# Side-chain replacements in an antibody Fv against an Oceanispirochaeta thioredoxin family protein

The starting design was an antibody Fv whose heavy chain (HC) and light chain (LC) sat against a largely helical face of a thioredoxin family protein from Oceanispirochaeta. All structures and effects on binding were computed by a predictive model, not measured.

Target: MIKLTELNDNESLKAMEHGDFSEEILNSAPYVIVIMTQSWCPDWIAQRSVLATMTGRDDLKVYYLEYDKKEYRSDFTYFKETNFSNSLIPYLRYYKNGKFEIDNNFGSRRRINNWLKA

Starting design: VH: QVQLQQSAAELARPGASVKMSCKASGYTSGISSYHWIKQRPGQGLEWIGYILIEFGYSEYNQKFRDKTTLTADKSSSTAYMQLSSLTSEDSAVYYCARLDLKEQRNFYWGQGTLVTVSA VL: QAVVTQESALTTSPGETVTLTCRSSTGAVAGGHYANWVQEKPDHLFTGLIGGKSNRAPGVPARFSGSLIGDKAALTITGAQTEDEAIYFCALDINEEWVFGGGTKLTVL

Predicted starting complex, target first:
Amino acid sequence: MIKLTELNDNESLKAMEHGDFSEEILNSAPYVIVIMTQSWCPDWIAQRSVLATMTGRDDLKVYYLEYDKKEYRSDFTYFKETNFSNSLIPYLRYYKNGKFEIDNNFGSRRRINNWLKA
Amino acid sequence: QVQLQQSAAELARPGASVKMSCKASGYTSGISSYHWIKQRPGQGLEWIGYILIEFGYSEYNQKFRDKTTLTADKSSSTAYMQLSSLTSEDSAVYYCARLDLKEQRNFYWGQGTLVTVSA
Amino acid sequence: QAVVTQESALTTSPGETVTLTCRSSTGAVAGGHYANWVQEKPDHLFTGLIGGKSNRAPGVPARFSGSLIGDKAALTITGAQTEDEAIYFCALDINEEWVFGGGTKLTVL
């Protein structure tokens, strides 16, 4: 199963200061997905279920942030909507070798597998 | 409009420490980062680091990690920088500059604090 | 270590358009990273002009604009004024560190 790692608060604060996730996060594997979401969202629950059914890989790391639970939720909402131009949840950003490639609001098994083999 | 007031000039001996302040006035909303910048005579600007007052989170330019300590007092909207083990290389003007994430990420600059280190 | 390079000096005339550039030694200015432009006038008076990448600070005249041109950050002054004679610094957020350029002395004759 693909493991989800919670983004710690310092990494969220760094992302807001610098405009994207840190090199520590984005270079932590050849393929990185960062998921920005809210804890009660039905599509987020479905997204977790999809990832739980997928075979894990050593070259892929998936991070998530449930920013509704954070004292900086208002600032992070502003950052996501203005800097990433996305007002929906979940929001997935896909990085290859530390560089942004694509984004979407739901990562189906097919979408993720196609991105991994491209 | 946000205004920054920095503390007065410091005259110090080699080996001493100084602590300077940067106080914001005016309304603040959301997260603000307070950056510190060094300018030596006839030289450019060097970024030292920043602190997020609301969270006490800071990042340093590695060059200054052992020279500087950044602290803050959220209740007074004041950021502090301490310089330790002073040498003549530390003689400079030190600026604070505030960046508000929700205010289009513009820097608002203080007037600078002159530090003079002499034997 | 990253080095940020600016023109050392530029000369323009009132009414002309001038563009100052800001290049990183580590590669292209990244789309997700910020660039800021700061004006220094006599007696070390620093005024932020452009934040984020292209966001003009409140009270800054509309003749100032920030952009990306190719792989560099740029400050364009459309219709330069004599009071625009100053030193202009860019600051780039590179690898989670802010790096200042050496500054461009703009002369308006």
């Amino acid at each position: 199963m693909i493991k989800l790692t919670e983004l710690n608060d310092n990494e969220s604060l760094k992302a807001m200061e610098h405009g994207d996730f840190s090199e520590e996060i984005l270079n932590s594997a050849p393929y990185v997905i960062v998921i920005m979401t809210q804890s009660w969202c039905p599509d987020w629950i479905a997204q977790r279920s999809v990832l739980a059914t997928m075979t894990g890989r050593d070259d892929l790391k998936v991070y998530y942030l449930e920013y509704d639970k954070k004292e900086y939720r208002s600032d992070f909402t502003y950052f996501k909507e203005t800097n990433f131009s996305n007002s929906l949840i979940p929001y997935l950003r896909y990085y290859k070798n530390g560089k942004f490639e694509i984004d979407n609001n739901f990562g189906s098994r097919r979408r993720i597998n196609n991105w991994l083999k491209a | 409009q946000v205004q920054l007031q920095q503390s007065a000039a410091e005259l110090a001996r080699p080996g001493a420490s100084v602590k300077m302040s940067c106080k914001a006035s005016g309304y603040t909303s959301g997260i603000s980062s307070y950056h510190w910048i060094k300018q030596r005579p006839g030289q450019g600007l060097e970024w030292i680091g920043y602190i997020l007052i609301e969270f006490g989170y800071s990042e340093y330019n590695q060059k200054f990690r052992d020279k500087t300590t950044l602290t803050a007092d959220k209740s007074s909207s004041t950021a502090y920088m301490q310089l330790s083990s002073l040498t003549s290389e530390d003689s400079a003007v030190y600026y604070c500059a505030r960046l508000d994430l929700k205010e289009q990420r513009n820097f608002y600059w203080g007037q600078g604090t002159l530090v003079t280190v002499s034997a | 270590q990253a080095v940020v390079t600016q023109e050392s000096a530029l000369t323009t005339s009132p009414g002309e358009t001038v563009t100052l550039t800001c290049r990183s030694s580590t590669g292209a200015v990244a789309g997700g990273h910020y660039a800021n432009w700061v004006q220094e006038k006599p007696d070390h008076l620093f005024t932020g002009l452009i934040g984020g990448k292209s966001n003009r600070a409140p009270g800054v005249p509309a003749r100032f604009s920030g952009s990306l041109i190719g792989d560099k950050a740029a400050l364009t002054i459309t219709g330069a004024q004599t009071e625009d004679e100053a030193i202009y610094f860019c600051a780039l957020d590179i690898n989670e560190e802010w790096v200042f350029g050496g500054g461009t002395k703009l002369t308006v004759l």

Numbering is sequential along each chain. At the centre, HC S33, H35, Y50 and R105 surrounded target E17, while HC E59 and LC Y34 and D93 met target H18. HC L52, F55 and Y57 covered target L13. On the flanks, HC I31 and K102 lay against target D75, and LC E96 formed a salt bridge with target K14. Each candidate was made from and compared with the parent sequence, the best design up to that point.

## Candidate 1

Replacing E with D at HC position 59 and N with V at LC position 95 left predicted binding about the same. The shorter aspartate no longer reached target K14 or H18, but HC Y50 gained a hydrogen bond to that histidine, and the valine settled against target E23. These changes may have offset each other.

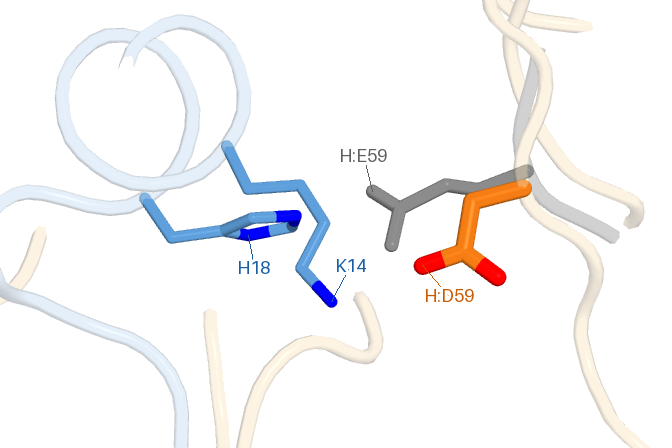
E to D at HC position 59, with the old side chain gray, the new one orange, and target K14 and H18 blue. Throughout, dashed lines are the polar contacts of just the one model drawn; the text goes by what most predictions agree on, which may be fewer bonds.

## Candidate 2

Y to K at HC position 50, with E to D at LC position 96, was predicted to destabilize the complex greatly. The lysine formed a salt bridge with target E17, while the aspartate only grazed target K14 and S22. The new charge pair apparently could not make up for losing the aromatic ring, shortening the acid, or both.

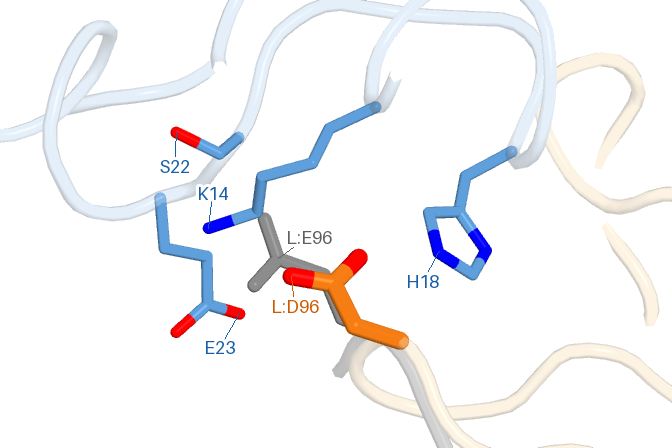
E to D at LC position 96, with target K14, H18, S22 and E23.

## Candidate 3

For E to G at HC position 103 and N to Y at LC position 95, the predicted effect was positive. The glutamate had lacked a steady partner, and the glycine lightly touched target Y78. The tyrosine rested on target E23, which the asparagine had only brushed. Either broader packing or removal of an unpaired charge could have helped. Both replacements were carried forward.

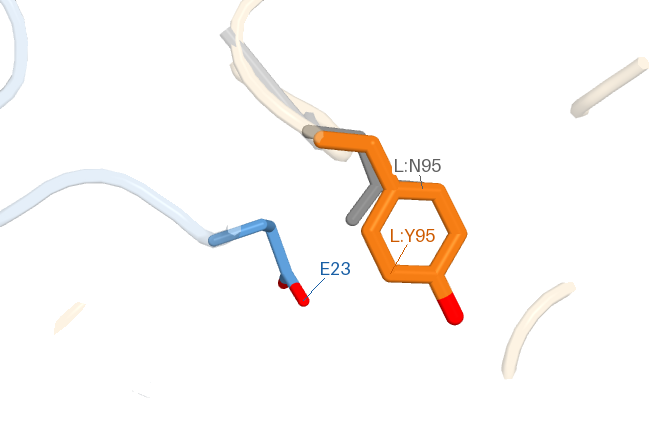
N to Y at LC position 95, beside target E23.

## Candidate 4

With K to F at HC position 102 and E to I at LC position 96, the design was less likely to bind, by the model. The phenylalanine kept contact with target D75 and Y78 and added F79, but the isoleucine gave up target K14, H18, S22 and E23. HC I31 also lost its hydrogen bond to target D75, and HC E59 its salt bridge to target K14. Together, the polar losses may have outweighed the added packing.

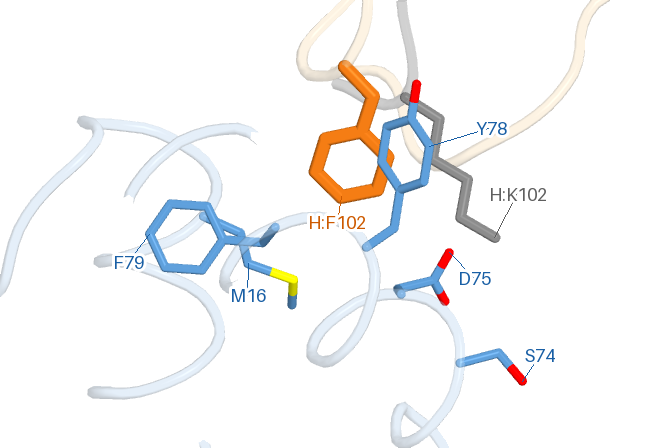
K to F at HC position 102, near target D75, Y78 and F79.

## Candidate 5

L to F at HC position 52 was predicted to stabilize the complex. Both residues lay against target L13, but the larger ring probably fitted this nonpolar patch better. HC I31 gained contact with target L13 and Y72, and HC Y50 took over from HC E59 in hydrogen bonding to target H18. This became the parent sequence.

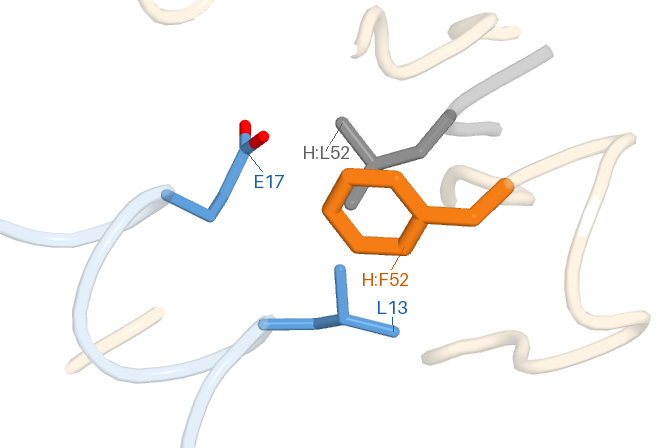
L to F at HC position 52, with target L13 and E17.

## Candidate 6

The predicted effect of D to N at LC position 93 was neutral. The asparagine preserved the contacts with target H18 and added a hydrogen bond to its backbone, as suits an amide that can both donate and accept. The replacement was not kept.

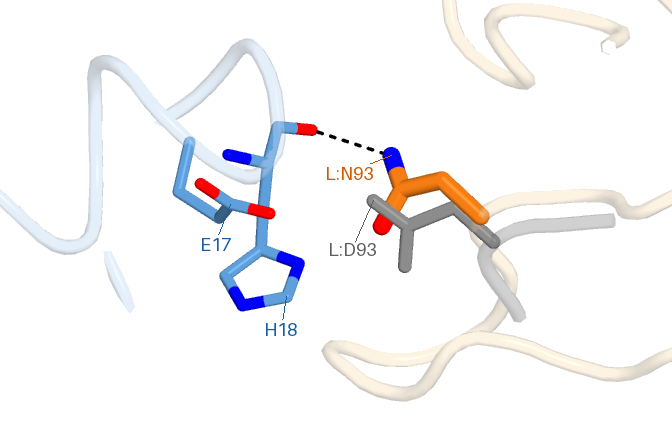
D to N at LC position 93, with target E17 and H18.

## Candidate 7

Y to I at HC position 57 and E to A at LC position 96 left the design about as likely to bind, by the model. The isoleucine stayed on target N10 and L13, trading K14 for D9. The alanine touched only target H18, suggesting that the salt bridge to target K14 was dispensable in this pairing.

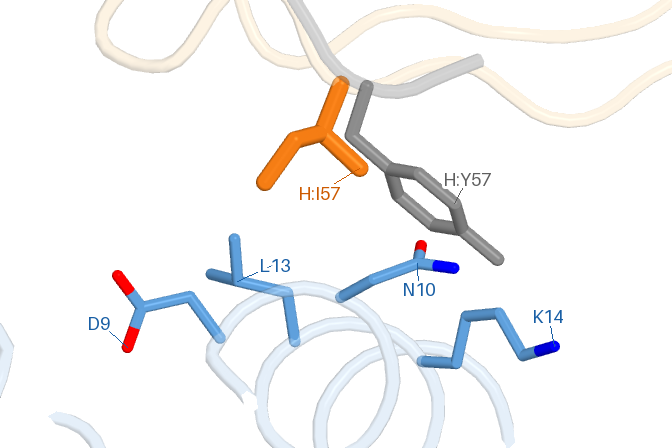
Y to I at HC position 57, with target D9, N10, L13 and K14.

## Candidate 8

G to K at HC position 30, with Y to F at LC position 95, had a negative predicted effect. The lysine found no steady partner, and either ring only skimmed target E23. Hydrogen bonds from HC I31 to target D75 and from HC K102 to target S74 disappeared. Losing the flexible glycine may have shifted its loop, although the missing tyrosine hydroxyl could also have mattered.

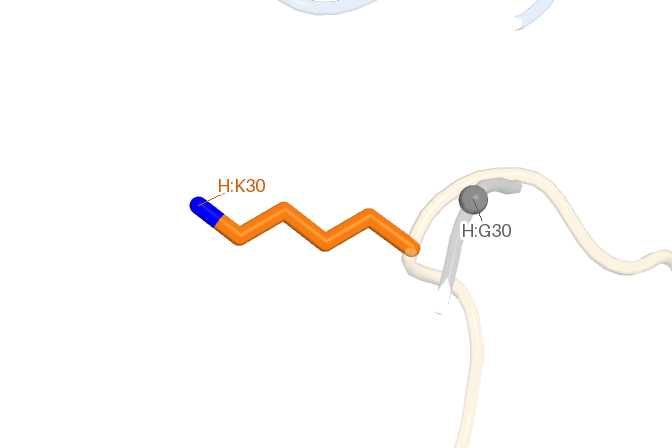
G to K at HC position 30, with the old binder overlaid on the new pose and no target residue near enough to draw.

## Candidate 9

F to T at HC position 52 and R to Y at HC position 105 made binding far less likely, by the model. The small, polar threonine lost target L13. The arginine had hydrogen bonded to the backbone of target M16 and E17, whereas the tyrosine held only M16. HC Y50 also lost target H18. Either replacement could have driven the decline.

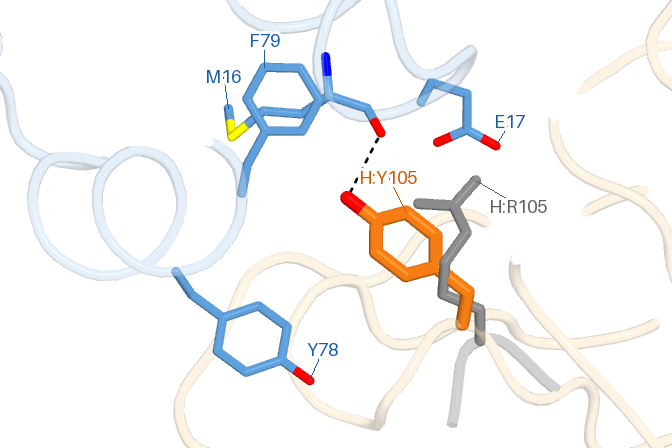
R to Y at HC position 105, with target M16, E17, Y78 and F79.

## Candidate 10

Combining G to R at HC position 30 with Y to P at LC position 95 was predicted to destabilize the complex. The arginine hydrogen bonded to the backbone of target E71, and the proline remained marginal at target E23. HC I31 lost target L13 and Y72 and, again, its hydrogen bond to D75. This fitted a structural role for the glycine, though the rigid proline may have contributed.

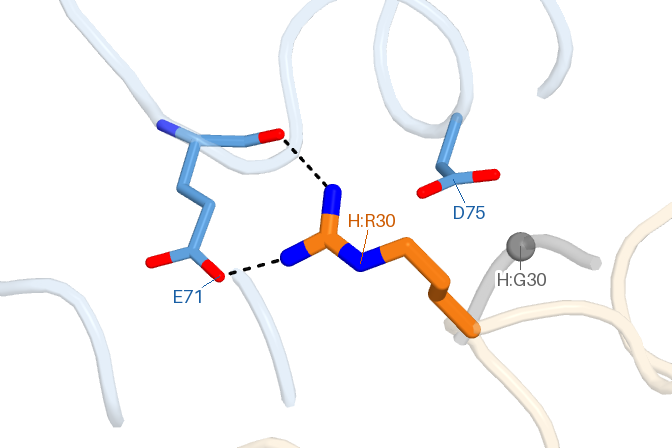
G to R at HC position 30, with target E71 and D75.

## Candidate 11

For F to E at HC position 52, the predicted effect was strongly negative. Contact with target L13 vanished, HC I31 left target L13 and Y72, and a new salt bridge from HC K102 to target D75 did not compensate. A carboxylate was probably a poor match for this nonpolar patch.

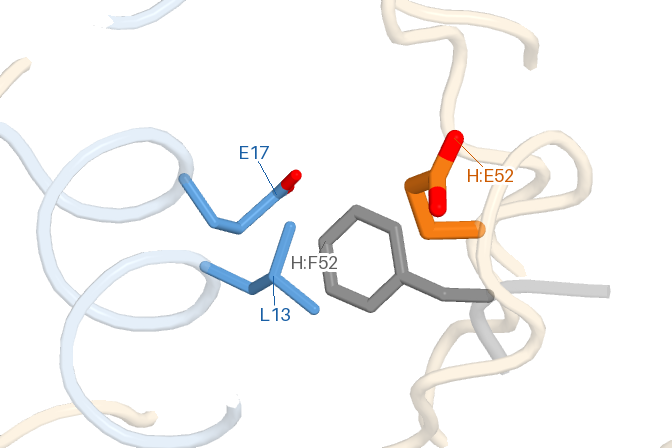
F to E at HC position 52, with target L13 and E17.

## Candidate 12

Y to E at LC position 34 was predicted to leave the stability of the complex essentially unchanged. The tyrosine had covered target H18 and G19 and hydrogen bonded to N83, whereas the glutamate scarcely reached target E17. The contacts did not explain this tolerance, and the parent sequence stayed as it was.

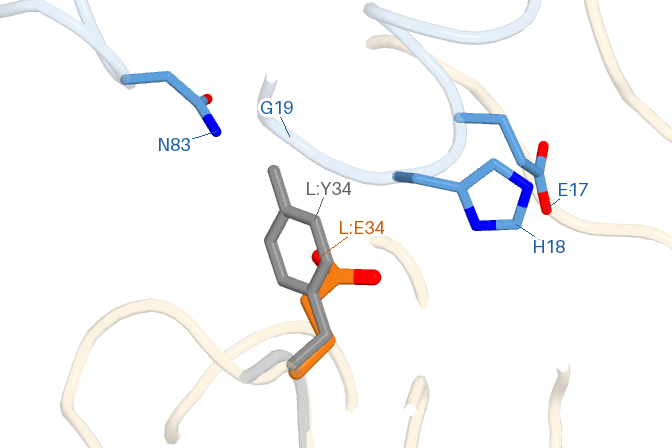
Y to E at LC position 34, with target E17, H18, G19 and N83.

## Candidate 13

Y to E at LC position 34 together with D to N at LC position 93 made the design more likely to bind, by the model. The tyrosine's contacts were lost again, but the asparagine held target H18 and hydrogen bonded to the backbone of target E17, while LC K53 reached the backbone of target T82. Neither replacement had helped alone. Possibly, removing the charge at LC 93 let the new glutamate sit near target E17 without crowding acids together. Both were carried forward.

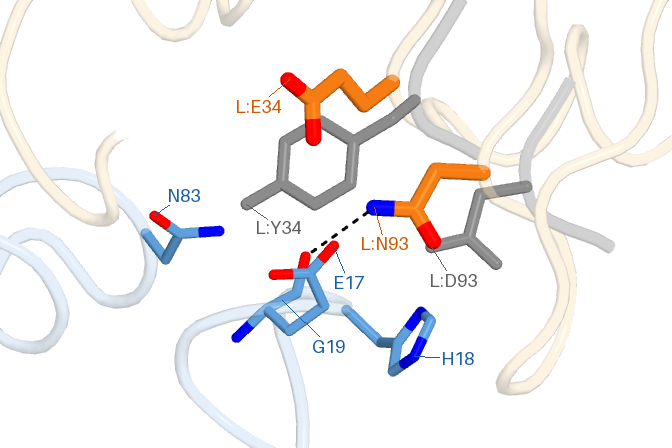
D to N at LC position 93 and Y to E at LC position 34, with target E17, H18, G19 and N83.

## Candidate 14

I to V at HC position 31 and Y to I at HC position 57 had no appreciable predicted effect. The valine, also branched and nonpolar, reproduced the contacts with target Y72 and D75. The new isoleucine kept target N10 and gained D9, but left L13 and K14, suggesting some freedom at this position.

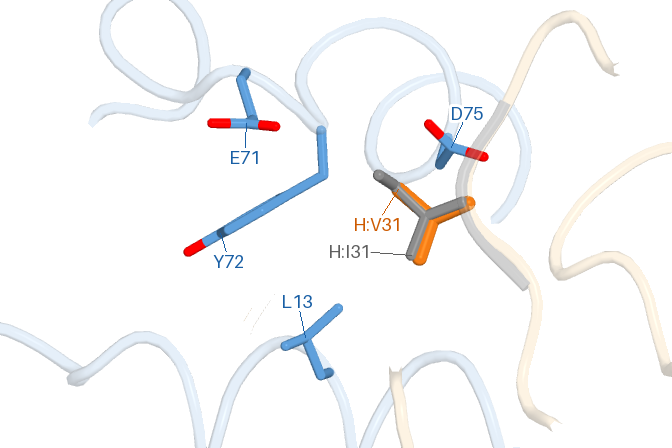
I to V at HC position 31, with target L13, E71, Y72 and D75.

## Candidate 15

With F to H at HC position 55 and E to Q at LC position 96, the predicted effect was negative. The histidine kept target L13 and hydrogen bonded to E71, but lost D9 and Y72. The glutamine touched target K14 without a salt bridge. Since alanine had been tolerated there in candidate 7, reduced packing by the smaller, more polar ring seemed the likelier cause, though it was not isolated.

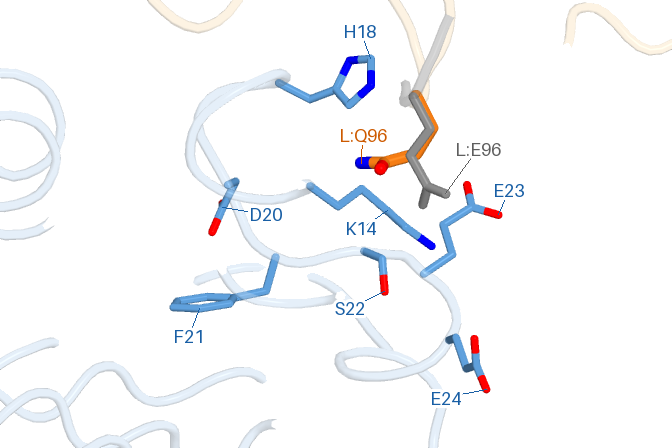
E to Q at LC position 96, near target K14, H18, S22 and E23.

## The final design and the target's preferences

Candidate 13 was the best overall and, by the model, far more likely to bind than the starting design. It carried HC F52 and G103 and LC E34, N93 and Y95.

Final design: VH: QVQLQQSAAELARPGASVKMSCKASGYTSGISSYHWIKQRPGQGLEWIGYIFIEFGYSEYNQKFRDKTTLTADKSSSTAYMQLSSLTSEDSAVYYCARLDLKGQRNFYWGQGTLVTVSA VL: QAVVTQESALTTSPGETVTLTCRSSTGAVAGGHEANWVQEKPDHLFTGLIGGKSNRAPGVPARFSGSLIGDKAALTITGAQTEDEAIYFCALNIYEEWVFGGGTKLTVL

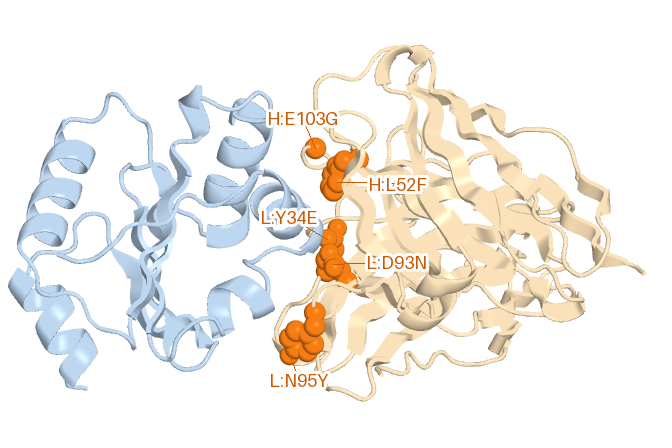
The final complex, with the target pale blue, the binder pale orange and side chains that differ from the start as orange spheres.

Most clearly, the predictions favored a large nonpolar residue at HC 52 against target L13, where phenylalanine surpassed leucine and glutamate fared far worse. Around target E17 and H18, the favored design kept hydrogen-bonding side chains at HC S33, H35, Y50 and R105 and LC W98, with LC E34 and N93 helping only as a pair.

Paired replacements gave weaker support for aromatic rings at HC 50 and 55, tyrosine at LC 95, lysine at HC 102, arginine at HC 105 and glycine at HC 30 and 103. HC 31 and 57 accepted smaller branched residues. The predictions argued against polar residues at HC 52, long basic residues at HC 30, and accepting a new salt bridge at the cost of established packing.